**How a Small Binder Meets a BLUF Domain: Variants Worked Through**

Target, a BLUF domain-containing protein from Blastomonas marina: MTERFDLTDQPGAPLLRLFYTSSAIARLGARELALACEKRNREAGITGVLLRVDATYLQVIEGAPKAVAETFERICCDLRHRNLALLEIEPADERIFGDWSMAHVGDSESLTIALRDDLEDIRLLAGVNAHNTVLRMRQLLDAVRARDLEVRNCAA
Binder, the starting design of 91 residues: MEEWEIKFNEEFVEKVQDFVYKRSDEYREIFEKYSGNSSKAFRKFHKLFYKHYESFAKEYGVSEEDPKVFNLFIRIMYRVFLEIYLEVKRR

We begin with the site. On the target, a strand running from Ala85 to Pro91 offers greasy side chains and exposed backbone. Beside it lie a helix carrying Phe72, Glu73, Cys76 and Cys77, and a loop through Leu79, Arg80 and Leu84. The starting binder meets this surface with an N-terminal loop (Trp4, Glu5, Ile6) and two helices, the second supplying Ser38, Phe42 and His46, the third a row from Ile74 to Tyr85. Every structure and outcome here is computed, and no experiment has yet tested any of them.

Each variant is made from the best design so far and compared with it.

1. Problem: What is the predicted verdict on arginine in place of Ile6, in the loop, together with glycine in place of Ser39, on the second helix? Solution: Detrimental, so the starting design stays the best. Ile6 rests against the target's Cys77 and Leu79, while Ser39 only grazes Val128. The variant has no settled predicted pose, so its new contacts can't be read. A charged arginine probably suits that greasy spot poorly, though the two substitutions aren't separated.

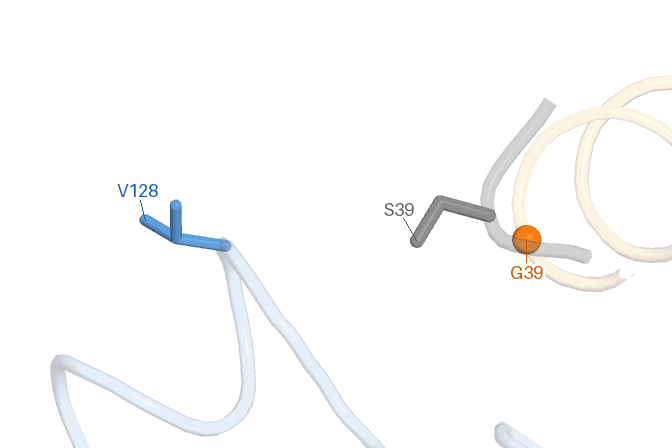
Glycine (orange) in place of the binder's Ser39 (gray), laid onto the earlier design's pose, with the target's Val128 in blue. Dashes in these pictures mark polar contacts in a single prediction; only those that persist from model to model count as bonds in the text.

2. Problem: True or false: with asparagine in place of Glu2 and arginine in place of Tyr85, the binder is predicted to bind the target less well than the best design so far. Solution: True; it is expected to bind less well, and it is set aside. Glu2, near the start of the chain, has no steady contact to lose. Tyr85, late in the third helix, lies against the target's Ile89 and Pro91, and its side chain hydrogen-bonds to the backbone of Ile89. No reliable pose shows what replaces this, but arginine's charge is probably unwelcome beside those greasy residues.

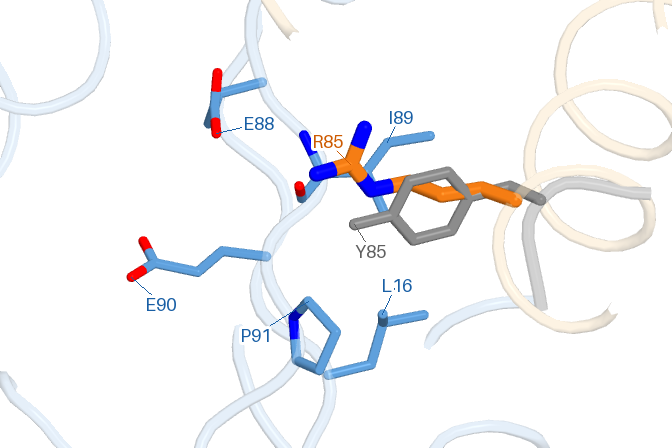
Arginine in place of the binder's Tyr85, laid onto the earlier design's pose, with the target's Leu16, Glu88, Ile89, Glu90 and Pro91.

3. Problem: I hope you don't mind my asking, but do asparagine in place of Trp4 and phenylalanine in place of Tyr78 reduce the binder's predicted hold on the target? Solution: Yes, the predicted hold is greatly reduced, and the starting design remains the best. Trp4, in the loop, covers the target's Arg80. Tyr78, in the third helix, sits among Phe72, Leu84 and Leu86, and its side chain hydrogen-bonds to the backbone of Leu86. Phenylalanine keeps the ring but lacks the hydroxyl, so losing that bond may matter. The variant's own pose is too uncertain to confirm it.

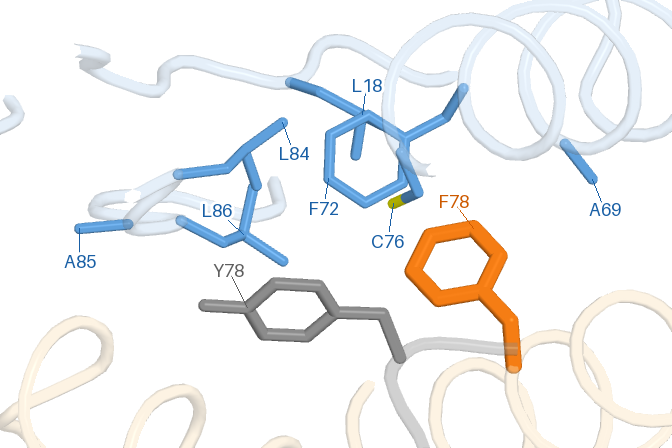
Phenylalanine in place of the binder's Tyr78, near the target's Phe72, Leu84, Ala85 and Leu86.

4. Problem: What is the predicted verdict on arginine in place of Glu5 and methionine in place of Ile74? Solution: Detrimental, and neither substitution is kept. Glu5, in the loop, forms a salt bridge with the target's Arg40. Ile74, on the third helix, touches Leu84. With arginine at position 5, two positive charges would probably repel where opposite charges had attracted. The model gives no dependable pose for the variant, and methionine's share of the loss is unknown.

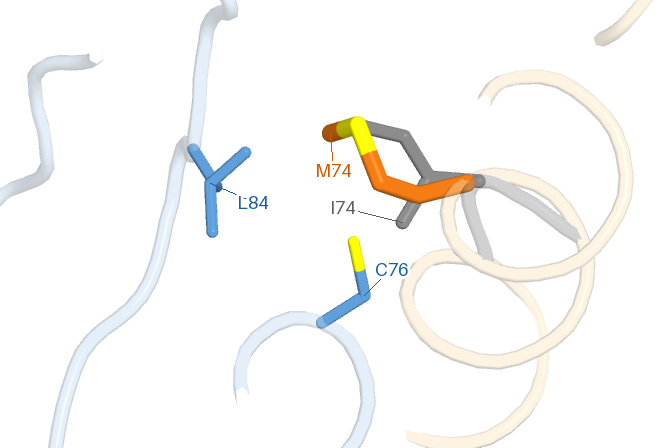
Methionine in place of the binder's Ile74, with the target's Cys76 and Leu84.

5. Problem: True or false: with tyrosine in place of Phe42 and methionine in place of Tyr78, the binder is predicted to bind less well than the best design so far. Solution: True; weaker binding is predicted, and the best design doesn't change. Phe42, on the second helix, lies along the target's strand from Leu86 to Ile89. Tyr78 has its pocket of Phe72, Leu84 and Leu86, plus the bond to the backbone of Leu86. Methionine is greasy but has neither ring nor hydroxyl, a likely handicap. Without a trustworthy pose, tyrosine's effect at position 42 can't be judged separately.

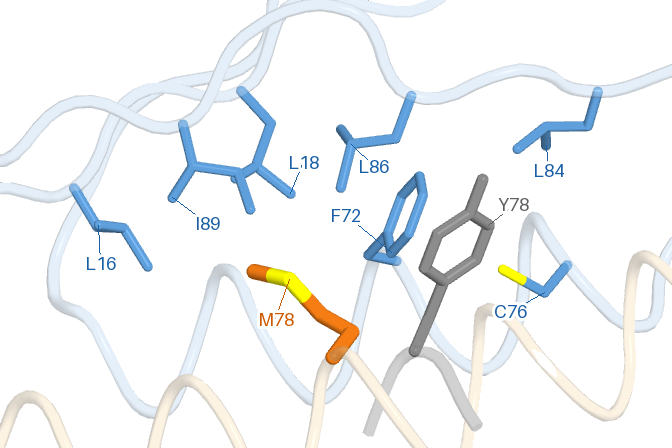
Methionine in place of the binder's Tyr78, among the target's Phe72, Leu84, Leu86 and neighboring residues.

6. Problem: I hope you don't mind my asking, but do threonine in place of Phe42 and aspartate in place of Tyr85 reduce the predicted hold? Solution: Yes, severely, and the variant is dropped. Phe42 covers the target's Leu86, Leu87, Glu88 and Ile89, and Tyr85 meets Ile89 and Pro91. Threonine is much smaller than phenylalanine, and aspartate puts a charge beside greasy residues, so both changes plausibly hurt. The prediction doesn't settle on a pose, and the shares can't be divided.

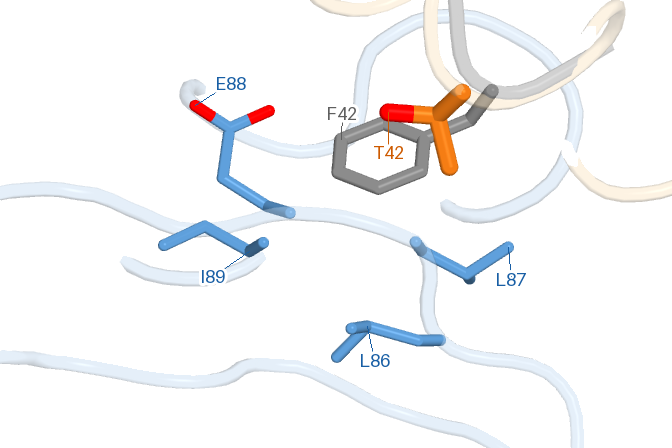
Threonine in place of the binder's Phe42, laid onto the earlier design's pose, with the target's Leu86, Leu87, Glu88 and Ile89.

7. Problem: What is the predicted verdict on asparagine in place of Trp4 together with asparagine in place of His46? Solution: Detrimental, and the starting design is still the one to beat. Trp4 covers the target's Arg80. His46, on the second helix, rests on Ala85, and its side chain hydrogen-bonds to the backbone of Leu86. Asparagine is also polar but smaller than histidine, so it may not fill the same place. The new contacts remain unclear, as does the split between the two losses.

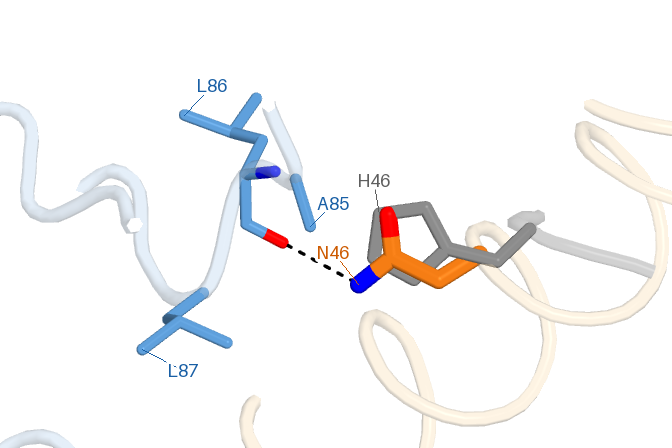
Asparagine in place of the binder's His46, with the target's Ala85, Leu86 and Leu87.

8. Problem: True or false: with tryptophan in place of Glu5 and leucine in place of Tyr85, the binder is predicted to bind less well than the best design so far. Solution: True; it is predicted to bind far less well, and it goes no further. Glu5 pairs with the target's Arg40, and uncharged tryptophan can't form that salt bridge, which is one likely reason. Leucine also gives up Tyr85's hydrogen bond to the backbone of Ile89. No firm pose emerges to tell us which change costs more.

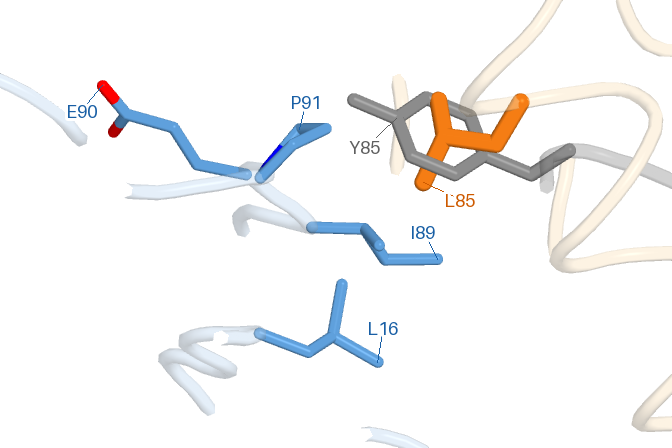
Leucine in place of the binder's Tyr85, with the target's Leu16, Ile89, Glu90 and Pro91.

9. Problem: I hope you don't mind my asking, but do isoleucine in place of Arg75 and asparagine in place of Tyr78 reduce the predicted hold? Solution: Yes, the hold is expected to weaken, and the best design stays put. Both positions are on the third helix. Arg75 lies over the target's Glu73, Cys76 and Cys77, while Tyr78 fills the pocket near Phe72 and Leu86. Asparagine is small and polar, probably a poor filler for a greasy pocket. The pose is uncertain, and isoleucine's part stays open.

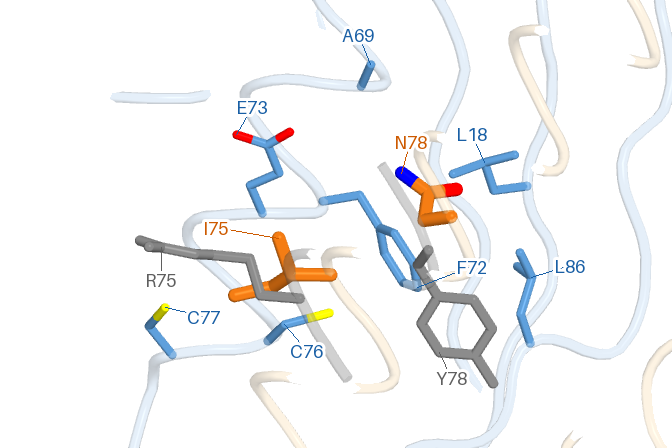
Asparagine in place of the binder's Tyr78 and isoleucine in place of Arg75, near the target's Phe72, Glu73, Cys76, Cys77 and Leu86.

10. Problem: What is the predicted verdict on leucine in place of Tyr85 together with leucine in place of Arg90, close to the binder's end? Solution: Neutral, so the starting design is retained. This time the pose is readable. Leu85 still touches the target's Ile89 but loses Pro91 and the hydrogen bond. Arg90 had no steady contact, whereas Leu90 now rests on Pro65. That greasy gain may offset the loss.

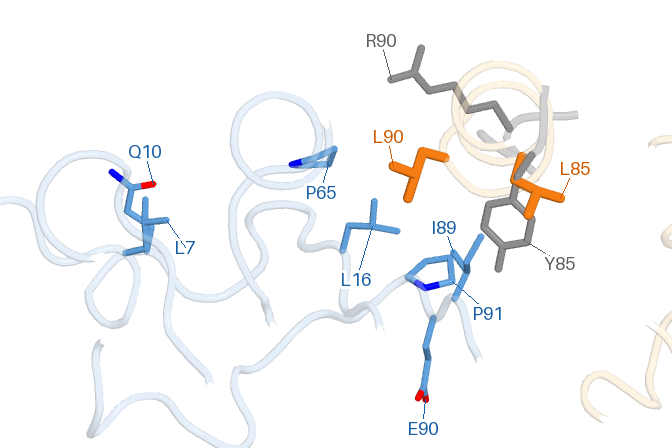
Leucine in place of the binder's Tyr85 and Arg90, with the target's Pro65, Ile89, Pro91 and nearby residues.

11. Problem: True or false: with asparagine in place of Trp4 and leucine in place of Arg90, the binder is predicted to bind less well than the best design so far. Solution: False; it is predicted to bind about as well, though not better, so it isn't adopted. Asn4 no longer meets the target's Arg80, and position 90 has no steady contact before or after. Elsewhere, Ile74 loses Leu84 and Leu82 loses Leu18. The level result suggests that Trp4's contact contributes little.

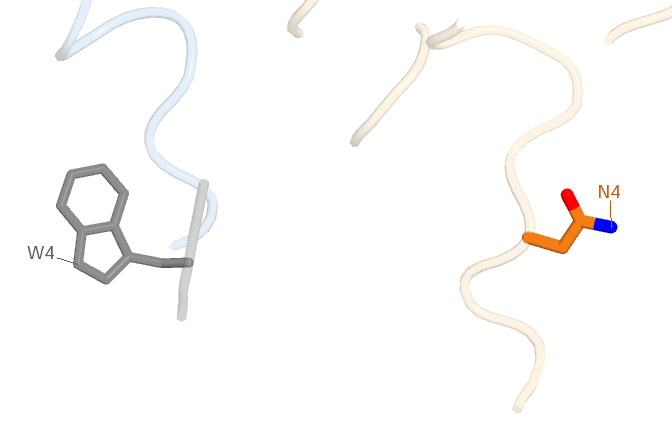
Asparagine in place of the binder's Trp4, the old binder laid onto the new pose, with no target residue close enough to be drawn.

12. Problem: I hope you don't mind my asking, but do alanine in place of Arg75 and isoleucine in place of Val88 reduce the predicted hold? Solution: No, the hold is predicted to become much firmer, and this variant becomes the best design so far. Ala75 only grazes the target's Glu73, Cys76 and Cys77, where Arg75 had lain against them. Position 88 has no steady contact either way. Nearby, the side chain of the binder's Asn71 gains a hydrogen bond to the backbone of Cys76, while Ile74 loses Leu84. The smaller alanine may leave room for a better fit, but the substitutions came together.

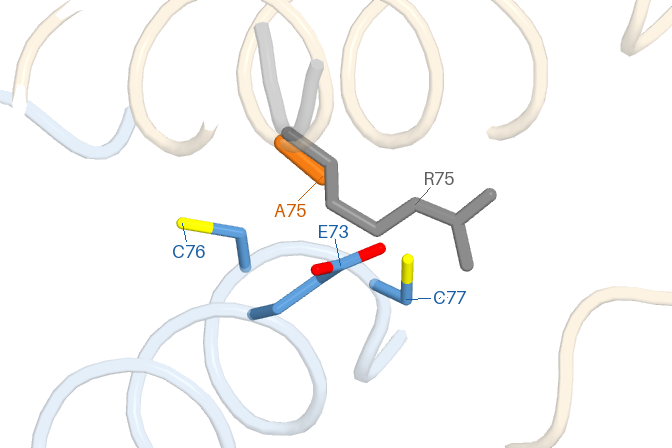
Alanine in place of the binder's Arg75, with the target's Glu73, Cys76 and Cys77.

13. Problem: What is the predicted verdict on aspartate in place of Ser39 and leucine in place of Arg90, both made on the new best design? Solution: Beneficial, and both are carried forward. Ser39 had no steady contact; Asp39 rests on the target's Asn129, and its side chain hydrogen-bonds to the backbone of Ala130. Arg90 had merely grazed Asp6, and Leu90 has no steady contact. Tyr85 also regains its bond to the backbone of Ile89. Aspartate's new contacts are the likelier source of the gain, though this isn't isolated.

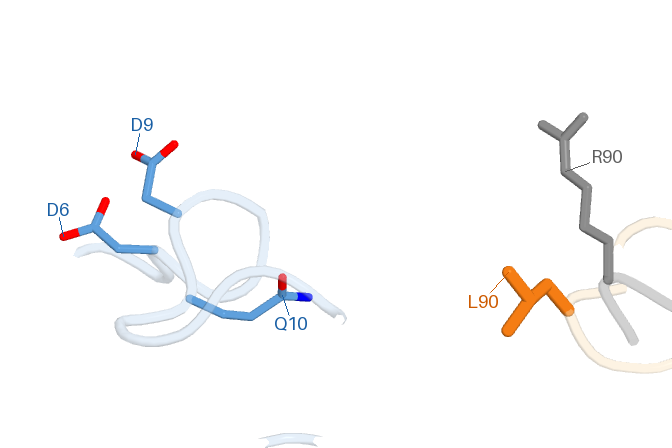
Leucine in place of the binder's Arg90, with the target's Asp6, Asp9 and Gln10.

14. Problem: True or false: with leucine in place of Ile6 and tyrosine in place of Leu86, the binder is predicted to bind less well than the best design so far. Solution: False; it is predicted to bind about equally well, and the best design is unchanged. Leu6 keeps the target's Cys77 and Leu79, as expected from a side chain of similar size and greasiness. Tyr86, on the third helix, keeps Leu16 and adds Leu7 and Gln10, while Leu82 loses Leu18.

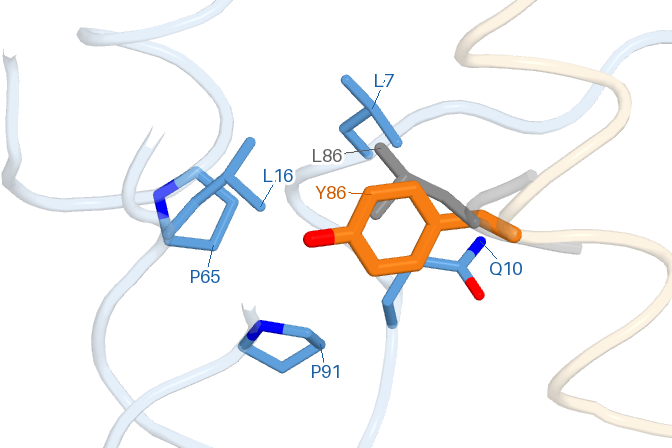
Tyrosine in place of the binder's Leu86, with the target's Leu7, Gln10, Leu16, Pro65 and Pro91.

15. Problem: I hope you don't mind my asking, but do alanine in place of Asn71 and tyrosine in place of Leu86 reduce the predicted hold? Solution: Yes, drastically, and both are rejected. Asn71, on the third helix, uses its side chain to hydrogen-bond to the backbone of the target's Cys76, Asp78 and His81. Ala71 keeps only its contact with Cys77, since its side chain can't hydrogen-bond. Tyr86 was tolerated in the previous variant, so the loss probably lies at position 71.

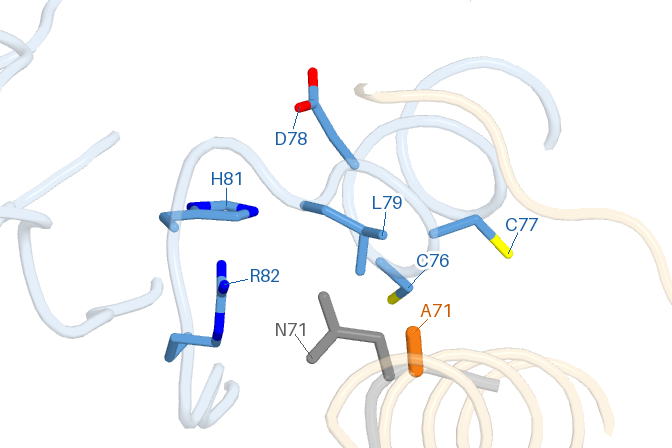
Alanine in place of the binder's Asn71, with the target's Cys76, Cys77, Asp78 and His81 among the residues drawn.

16. Problem: What is the predicted verdict on phenylalanine in place of Leu82 and leucine in place of Tyr85? Solution: Detrimental, and the best design stands. Phe82 keeps the target's Leu18, Ala69 and Ile89 and adds Leu16 and Phe72. Leu85, however, loses Ile89 and its backbone bond, and barely reaches Thr8. The whole pose shifts: Phe31 gains Phe5, but Phe81 loses Leu86. The larger ring at position 82 may force this shift, so more contacts at one position needn't mean a better fit.

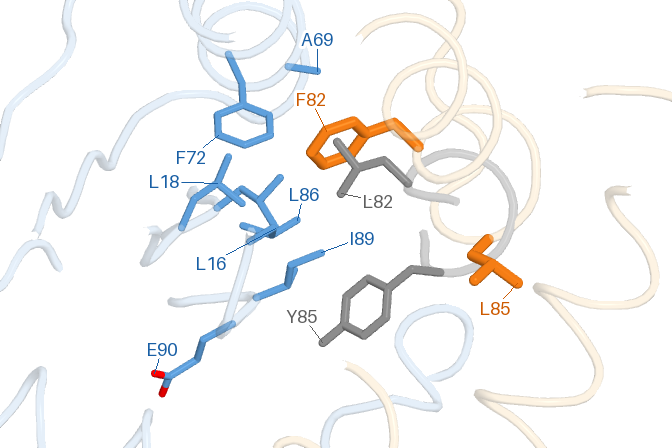
Phenylalanine in place of the binder's Leu82 and leucine in place of Tyr85, with the target's Leu16, Leu18, Phe72 and Ile89 among those drawn.

17. Problem: True or false: with arginine in place of Pro67 and phenylalanine in place of Tyr78, the binder is predicted to bind less well than the best design so far. Solution: True; a large loss is predicted, and nothing is carried forward. Pro67, at the third helix's near end, rests on the target's Arg82, where a second arginine would probably be repelled. Phe78 again lacks the hydroxyl that serves the backbone of Leu86. With no clear pose, either change could be to blame.

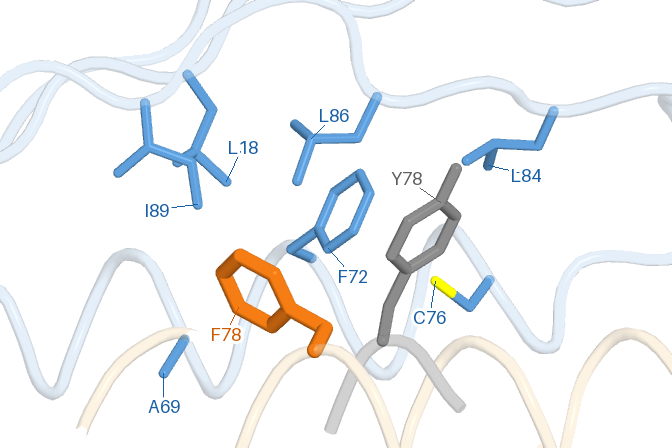
Phenylalanine in place of the binder's Tyr78, with the target's Phe72, Leu84, Leu86 and neighboring residues.

18. Problem: I hope you don't mind my asking, but do serine in place of Ala75 and valine in place of Tyr78 reduce the predicted hold? Solution: Yes, very markedly, so the best design is kept. Ala75 only grazes the target's Glu73, Cys76 and Cys77, and serine is nearly as small. Valine lacks both the ring and the hydroxyl of Tyr78, which seems the likelier cause, though the pose is unresolved and the two aren't separated.

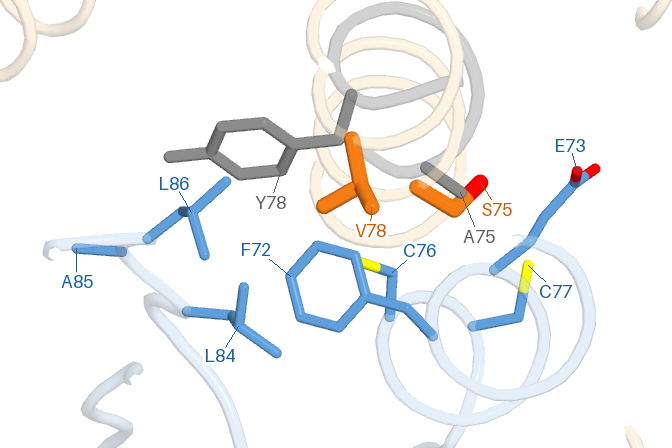
Valine in place of the binder's Tyr78 and serine in place of Ala75, laid onto the earlier design's pose, near the target's Phe72, Glu73, Cys76, Cys77 and Leu86.

The best design overall is therefore the one from variant 13. It carries aspartate at 39, alanine at 75, isoleucine at 88 and leucine at 90, and is predicted to bind far better than the starting design.

Final binder: MEEWEIKFNEEFVEKVQDFVYKRSDEYREIFEKYSGNSDKAFRKFHKLFYKHYESFAKEYGVSEEDPKVFNLFIAIMYRVFLEIYLEIKLR

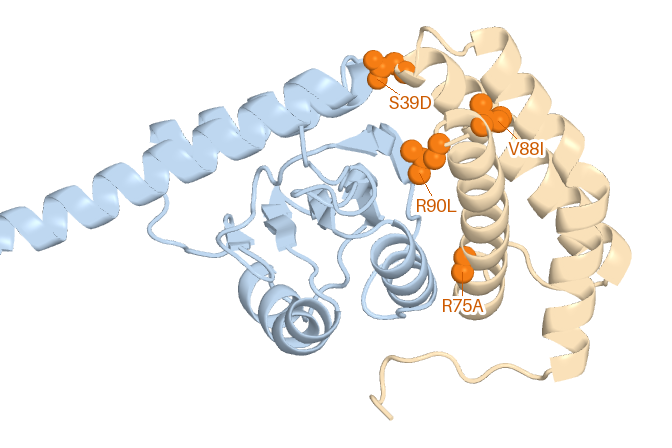
The whole final complex, target in pale blue and binder in pale orange, with the side chains that differ from the start as orange spheres.

What, then, does this target want from a binder? The predictions favor tyrosine at position 78, where a ring meets the greasy pocket and a hydroxyl serves the backbone of Leu86; all five replacements tried there came with losses, though always alongside another change. They favor asparagine at 71, for the exposed backbone around Cys76 to His81, and a small alanine at 75. At 39, aspartate appears to suit Asn129 and Ala130. Phe42 and His46 look worth keeping along the strand, as does Glu5 opposite Arg40, but each was tested only in company. Position 6 accepts isoleucine or leucine. Position 85 is subtler: leucine was tolerated once, but charged replacements came only with losses. Positions 4 and 90 seem forgiving. Above all, the predictions advise against placing charge on the greasy patches, setting arginine against the target's own arginines, or giving up side chains that bond to its backbone.